Designing an antibody against a molybdopterin synthase subunit

The target is the molybdopterin synthase sulfur carrier subunit from Reinekea.

Target sequence: MNTITVKFFARLREQSGVDAMDLEIGDMTKLSELIAQLQDQHQDWTILQQKNLMAAVNHSMITDDCLLAAGDEVALFPPVTGG

Starting antibody Fv, with heavy and light chains each numbered sequentially: VH: QVQLPESGPRLVKPSETLSLTCSVSGESVTNSNNVWTWIRQHPGKGLEWIGNIRHDGSTNYSPSLKTRLTISIDTSKNQFYLRLNSATAADTAVYYCARFNTNLGVTSTSHYGMDVWGQGTTVTVSS VL: DIVMTQSPLSLPVTPGEPASISCRSSQSIEYLFGVLYLDWYLQKPGQSPQLLIYLGSNRASGVPDRFSGSGSGTYFTLKISRVEAEDVGVYYCMQRFETPWTFGQGTKVEIK

Predicted starting complex, target first:
Amino acid sequence: MNTITVKFFARLREQSGVDAMDLEIGDMTKLSELIAQLQDQHQDWTILQQKNLMAAVNHSMITDDCLLAAGDEVALFPPVTGG
Amino acid sequence: QVQLPESGPRLVKPSETLSLTCSVSGESVTNSNNVWTWIRQHPGKGLEWIGNIRHDGSTNYSPSLKTRLTISIDTSKNQFYLRLNSATAADTAVYYCARFNTNLGVTSTSHYGMDVWGQGTTVTVSS
Amino acid sequence: DIVMTQSPLSLPVTPGEPASISCRSSQSIEYLFGVLYLDWYLQKPGQSPQLLIYLGSNRASGVPDRFSGSGSGTYFTLKISRVEAEDVGVYYCMQRFETPWTFGQGTKVEIK
Repeated sequence: MNTITVKFFARLREQSGVDAMDLEIGDMTKLSELIAQLQDQHQDWTILQQKNLMAAVNHSMITDDCLLAAGDEVALFPPVTGG
Repeated sequence: QVQLPESGPRLVKPSETLSLTCSVSGESVTNSNNVWTWIRQHPGKGLEWIGNIRHDGSTNYSPSLKTRLTISIDTSKNQFYLRLNSATAADTAVYYCARFNTNLGVTSTSHYGMDVWGQGTTVTVSS
Repeated sequence: DIVMTQSPLSLPVTPGEPASISCRSSQSIEYLFGVLYLDWYLQKPGQSPQLLIYLGSNRASGVPDRFSGSGSGTYFTLKISRVEAEDVGVYYCMQRFETPWTFGQGTKVEIK
């Protein structure tokens, strides 16, 4: 019964064809597990597979794993291309 | 309860095609959360991943078997299949089908990963 | 292909004692945010494999809390805090960071 919203930005939004999706997660679900699920379900979203994917939870950029809670918003960004 | 019995001939002659069926009960093979998987285990040895198929028909094959291997799905029968052409004695093994569940919703009967396995079927390739 | 190497290959244990199994990968199987693409399976005598641990450290439902997984990068460990008779069998680590998915050689745990 824990529903979260995943938002996709930039080229990841274009590649996925959606701006956002709602996902059901179990209790004690971590961001790392959510990312694993999306990668396992969407092998054709190659931007999601990149080594420098960025994420924010509730508008705060994060670099480490964290627990997710019902109503959380997870934003996924493709890597920024350096010059 | 989800069950994945394997079936097919127990004896296959060299050069013939090894063909196995995994019959899925308790859920649909079209469930997009699942990756349908074949694993084998040679006599006295460990586990070897053969390949998998997704609900949309896309496949991944072990490189060592790829040239001889076909995995397919039949949604009307709720089954998926393994075909391995040009069988040799080296293909003698216990063959398992397994469900790789990609849904994070953990229950008493489902878990993220290869959470349901068939009982296994022994296939011998011999003259 | 990513090679998974388990140690030890044979592990005789006394009931009630701890046990530890290690697994090494030939390259990192860790993704960003700590995603560790490593699962552990137990194959009890005469049975099909069963999932124990997914994504490095998460116990599958019904797996006793005496089982724990840990590790990062290329080195991973499964620990059994107090071995029981029902824990005998062959334990496999498996990576699914990339295809082909590959298993370690297995660690046979048996009562001595």

Every structure and binding effect here is a computed best guess, not a measurement.

Would heavy Gly105Ile likely compromise the binder's hold on the target? Unlikely; the hold is predicted to tighten. In CDR-H3, glycine only brushes target Gly26. Isoleucine nestles against target Leu23, Thr29, Glu33, Leu34 and Gln37, while its backbone hydrogen-bonds to target Gly26, Thr29 and Gln37. It probably fills a partly greasy patch and steadies the loop. This design becomes the running best.

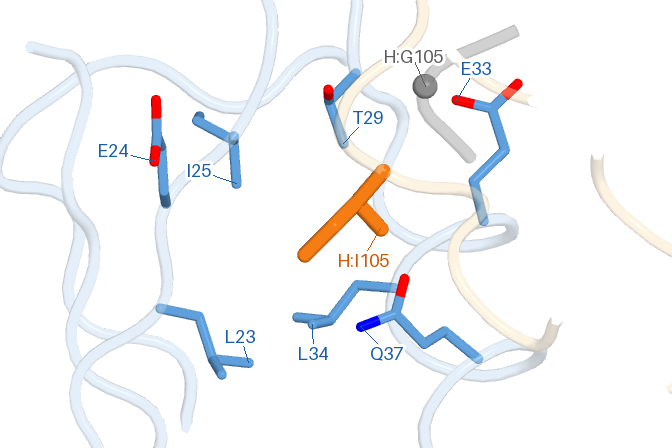
Heavy Gly105Ile is overlaid near target Leu23, Thr29 and Leu34, with the old residue gray, the new one orange and target residues blue. Each close-up shows one of several predicted models, with close polar atoms joined by dashes; the text goes by what most predictions agree on, which may be fewer bonds.

If heavy Ile105Gly and heavy His111Leu were made, would you call the result a stronger or weaker binder? Much weaker, by prediction. Glycine gives up the isoleucine's packing, and the binder can no longer be placed reliably. Heavy His111 has no consistent target contact, so contacts cannot explain any part its swap plays. Neither swap is kept.

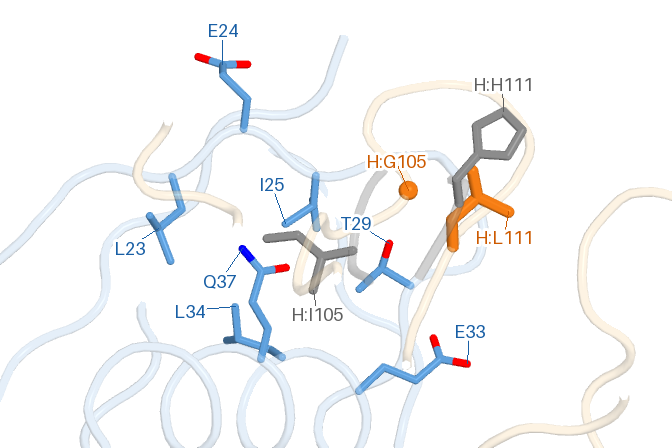
Heavy Ile105Gly and His111Leu are shown with target Leu23, Thr29, Leu34 and Gln37.

What would you expect from heavy Ile105Asn with light Trp101Leu? Expect much weaker binding, with no dependable binding position. Small, polar asparagine may suit the patch around target Leu23 poorly. Light Trp101, in CDR-L3, only grazes target Gln43 but could support neighboring loops. Either swap might be responsible, and both are dropped.

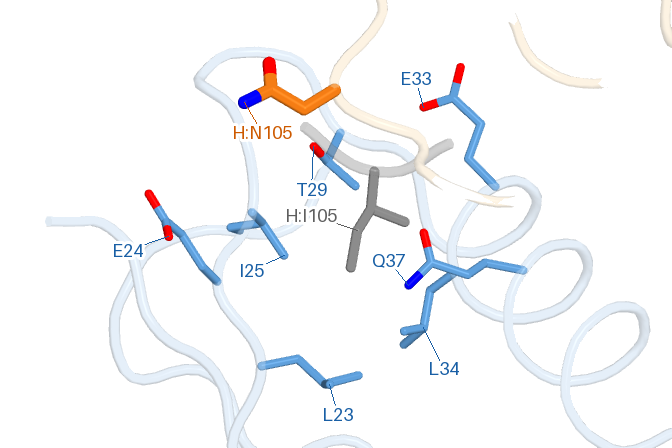
Heavy Ile105Asn is laid onto the earlier pose near target Leu23, Thr29 and Leu34.

Would heavy Tyr112Leu with light Phe33Pro likely compromise the hold? Yes, severely, in a prediction that leaves the binder's placement uncertain. Leucine cannot make the CDR-H3 tyrosine's hydrogen bond to target Asp40. Proline removes a CDR-L1 aromatic ring that rests against target Leu31, Ser32, Ile62, Asp64 and Asp65. Both losses may matter, and the running best stands.

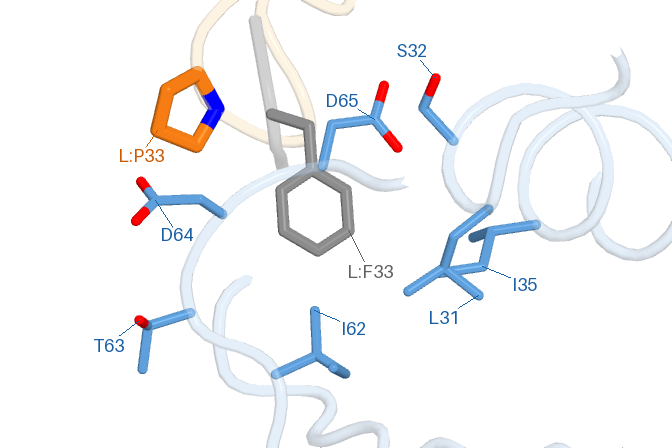
Light Phe33Pro is laid onto the earlier pose near target Leu31, Ile35 and Ile62.

Would you call the binder stronger or weaker after heavy Leu104Glu? Far weaker, as modelled. This CDR-H3 leucine lies against target Glu33, with its backbone hydrogen-bonded to target Gln37. Glutamate would put two negative charges side by side. Repulsion is a plausible cause, though no reliable structure emerges to confirm it. The leucine stays.

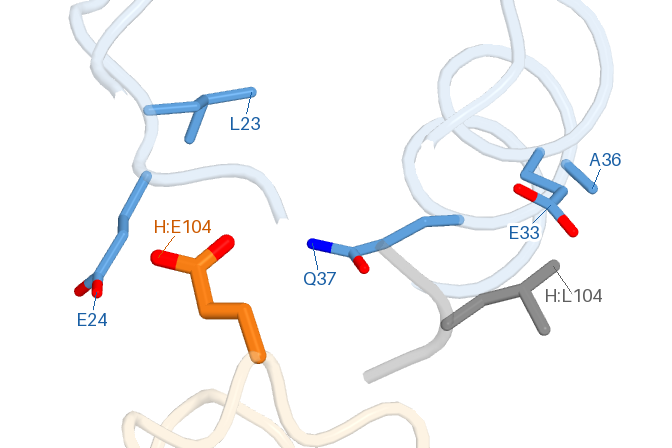
Heavy Leu104Glu is laid onto the earlier pose near target Glu24, Glu33 and Gln37.

What would you expect if heavy Ile105Pro and light Tyr37Phe were applied? Expect weaker binding. Proline merely skims target Gly26, losing the isoleucine's packing and backbone hydrogen bonds. In CDR-L1, phenylalanine touches target Ala36 and Gln39 but lacks the hydroxyl that bonds to the latter. Either loss could explain the decline, and neither swap carries forward.

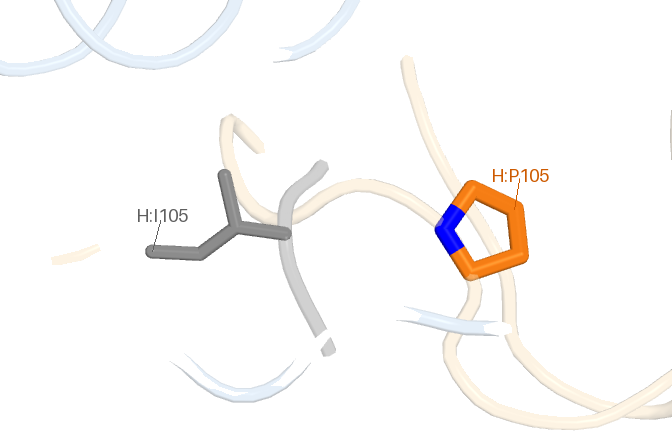
Heavy Ile105Pro is shown with the old binder laid onto the new pose and no target residue close enough to draw.

Would light Leu32Arg with light Tyr37Lys likely loosen the hold? Unlikely; it is predicted to tighten greatly. Lysine keeps the hydrogen bond to target Gln39, adds one to the backbone of target Ala36, lies against both, and forms a salt bridge with target Asp40. Arginine, also in CDR-L1, trades leucine's contact with target Leu53 for a backbone-to-backbone hydrogen bond with target Lys51. The new charge pairing is an attractive explanation, but neither swap is tried alone. Both join heavy Ile105 in the running best.

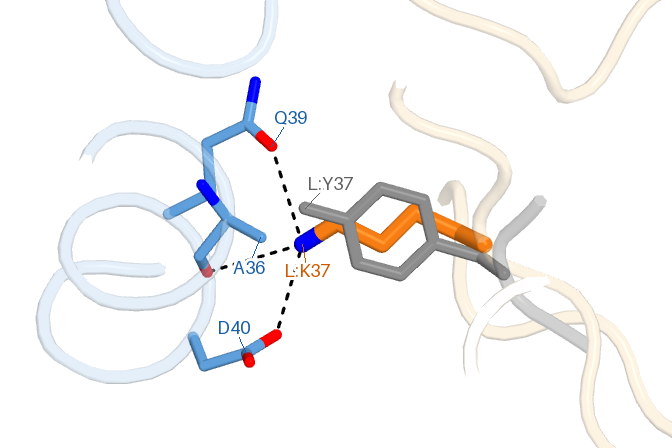
Light Tyr37Lys is shown with target Ala36, Gln39 and Asp40.

If heavy Tyr112Lys and light Ser28Phe were made, would the binder be stronger or weaker? Much weaker, the prediction says. The tyrosine's hydrogen bond to target Asp40 disappears, as does the CDR-L1 serine's faint contact with target Lys51, and neither replacement engages the target consistently. A positive charge near an aspartate apparently needs suitable geometry too. The running best is unchanged.

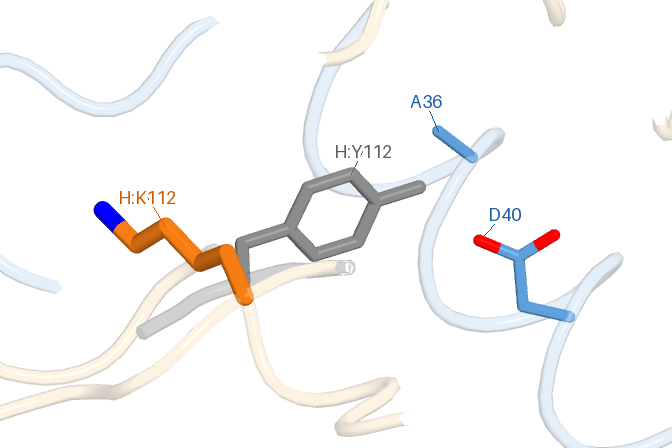
Heavy Tyr112Lys is shown with target Ala36 and Asp40.

What would you expect from heavy Asn60Gln with heavy Ile105Gln? Expect roughly unchanged binding. In CDR-H2, the longer heavy Gln60 touches and hydrogen-bonds to target Gln43, which asparagine scarcely reaches. Heavy Gln105 leaves the isoleucine's patch for target Glu24. Gains may offset losses, and the design is not adopted.

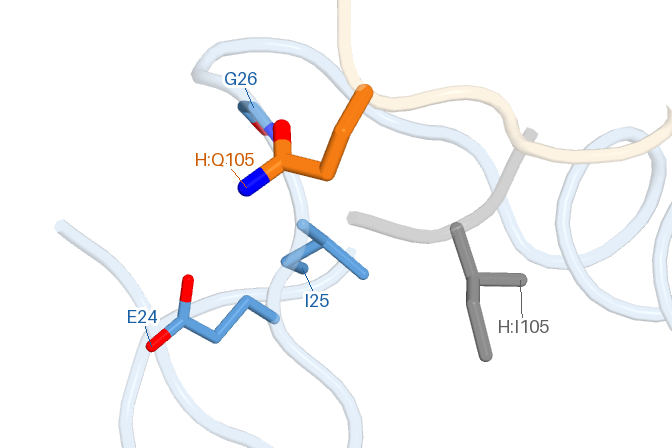
Heavy Ile105Gln is overlaid near target Glu24, Ile25 and Gly26.

Would heavy Val35Tyr with heavy Ile105Tyr likely compromise the hold? Unlikely; the predicted hold stays about the same. Where the CDR-H1 valine just grazes target Asp40, tyrosine hydrogen-bonds to that residue's backbone and rests against both it and target Gln43. Heavy Tyr105 exchanges the isoleucine's contacts for target Met1, Glu24 and Ile25. Isoleucine therefore seems replaceable, at least alongside a swap that adds contacts. The running best stands.

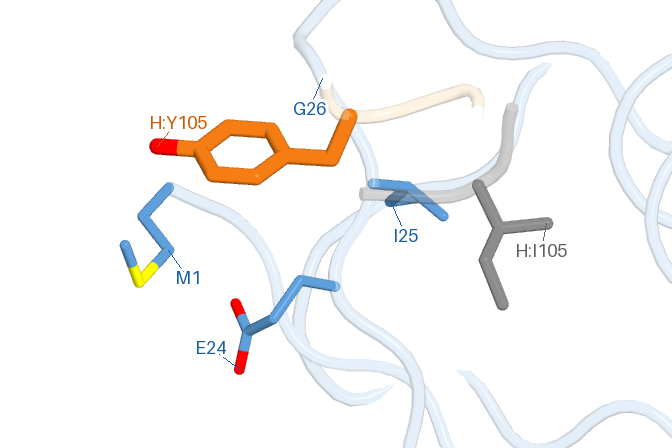
Heavy Ile105Tyr is overlaid near target Met1, Glu24 and Ile25.

Would heavy Leu104Pro with light Phe33Arg give a stronger or weaker binder? A far weaker one, as computed. Proline shifts from target Glu33 to Glu24 and loses the backbone bond to target Gln37, while neighboring heavy Ile105 loses part of its grip. Arginine hydrogen-bonds to the backbones of target Ile62 and Asp64 but gives up the ring's packing against target Leu31, Ile35 and Ala55. Polar contacts may be poor compensation for that hydrophobic fit. Both swaps are discarded.

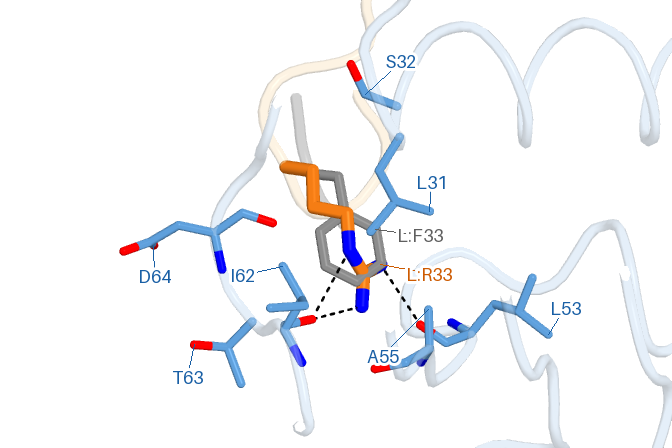
Light Phe33Arg is shown with target Leu31, Ala55, Ile62 and Asp64.

What would you expect if light Phe33Leu and light Leu55Tyr were applied? Expect much weaker binding. Of the phenylalanine's partners, leucine retains only target Asp64, suggesting that size and shape matter here as well as greasiness. The CDR-L2 tyrosine keeps contact with target Ala36 and adds a hydrogen bond to target Asp40, but its own effect cannot be separated. Neither swap is kept.

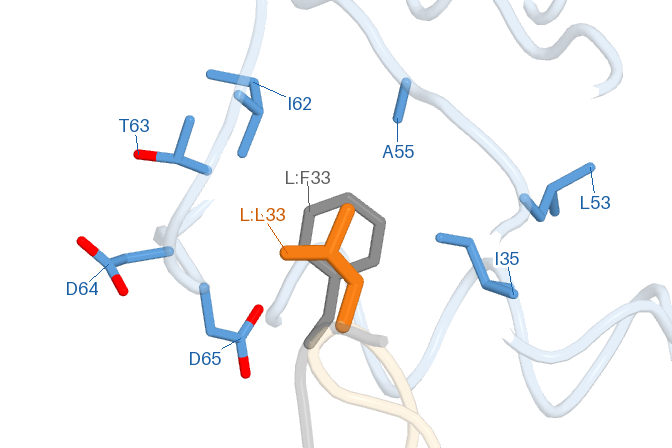
Light Phe33Leu is shown with target Ile35, Ala55, Ile62 and Asp64.

Would light Phe33Arg with light Phe97Trp likely compromise the hold? Yes, the predicted hold weakens sharply, and no trustworthy placement emerges. Arginine again removes the ring from the hydrophobic patch, while tryptophan enlarges a CDR-L3 residue that lies against target Lys51. Suspicion falls on losing light Phe33, though that never happens in isolation. The running best remains.

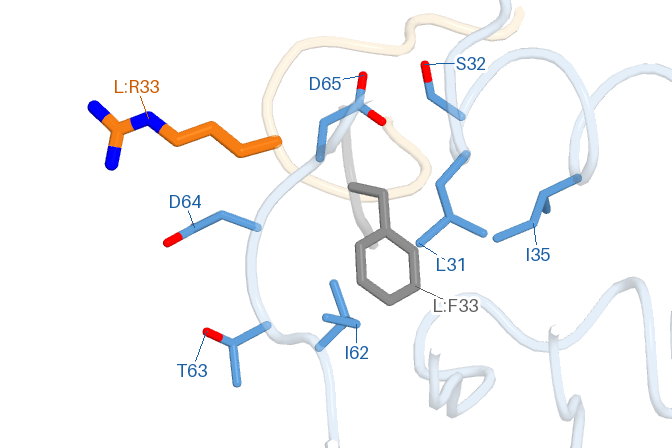
Light Phe33Arg is laid onto the earlier pose near target Leu31, Ile35 and Ile62.

If heavy Asn60His and light Val35Ile were made, would you call the result stronger or weaker? Stronger, by prediction. Histidine settles against target Gln43, which asparagine hardly meets, and hydrogen-bonds to target Asp44. In CDR-L1, isoleucine keeps valine's contact with target Ser32 and trades target Ala36 for target Ile35, while light Phe33 gains target Ser32 and Asp65. Extra reach may help at either position. Both swaps enter the running best.

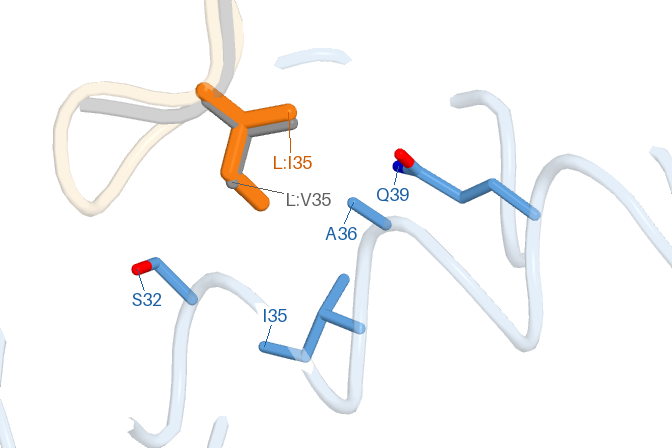
Light Val35Ile is shown with target Ser32, Ile35, Ala36 and Gln39.

What would you expect from heavy Ser108Gly with light Thr99Asp? Expect about the same binding. Heavy position 108, in CDR-H3, has no lasting target contact either way. The CDR-L3 aspartate turns a faint touch on target Gln43 into a hydrogen bond, but light Phe33 and Lys37 lose some contacts, perhaps cancelling the gain. These swaps are left out.

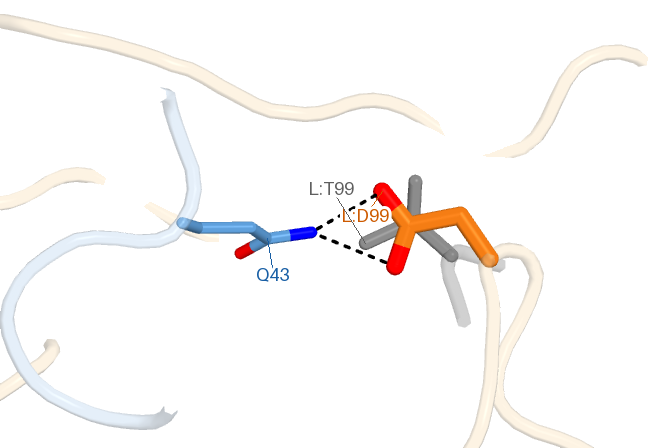
Light Thr99Asp is shown with target Gln43.

The best design overall combines heavy Asn60His and Gly105Ile with light Leu32Arg, Val35Ile and Tyr37Lys. It is predicted to bind far better than the start, through a confidently modelled interface.

Final sequence: VH: QVQLPESGPRLVKPSETLSLTCSVSGESVTNSNNVWTWIRQHPGKGLEWIGNIRHDGSTHYSPSLKTRLTISIDTSKNQFYLRLNSATAADTAVYYCARFNTNLIVTSTSHYGMDVWGQGTTVTVSS VL: DIVMTQSPLSLPVTPGEPASISCRSSQSIEYRFGILKLDWYLQKPGQSPQLLIYLGSNRASGVPDRFSGSGSGTYFTLKISRVEAEDVGVYYCMQRFETPWTFGQGTKVEIK

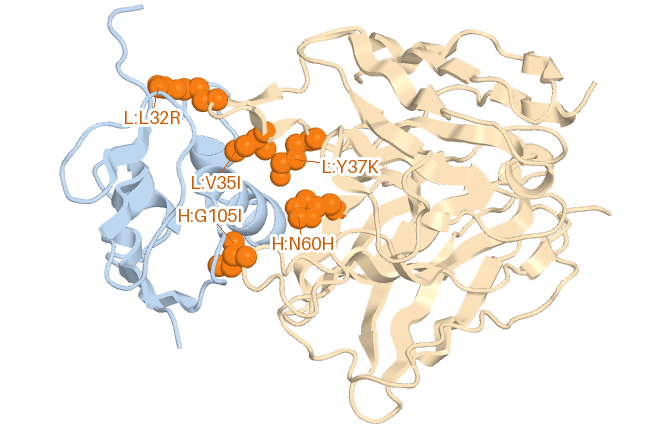
The whole final complex is shown with the target pale blue, the binder pale orange and the side chains that differ from the start as orange spheres.

The predictions favor a binder that fills the hydrophobic patches flanking the target helix that begins at Leu31. On one side, they favor an aromatic ring at light 33 against target Leu31, Ile35, Ala55 and Ile62. On the other, they favor isoleucine at heavy 105 against target Leu23 and Leu34, the only gain traced to a single swap, although glutamine and tyrosine are tolerated in paired swaps.

Along the helix, the favored design has leucine at heavy 104 and meets target Asp40 with positive charges from light Lys37 and Arg96 and a hydrogen bond from heavy Tyr112. Light Arg32, light Ile35 and heavy His60 extend the interface toward target Lys51, Ile35 and Asp44 respectively, each supported only as half of a pair, like light Lys37. The clearest thing to avoid is glutamate at heavy 104, beside target Glu33. Paired swaps also argue against proline at heavy 104 or 105 and against giving up light Phe33 or heavy Tyr112.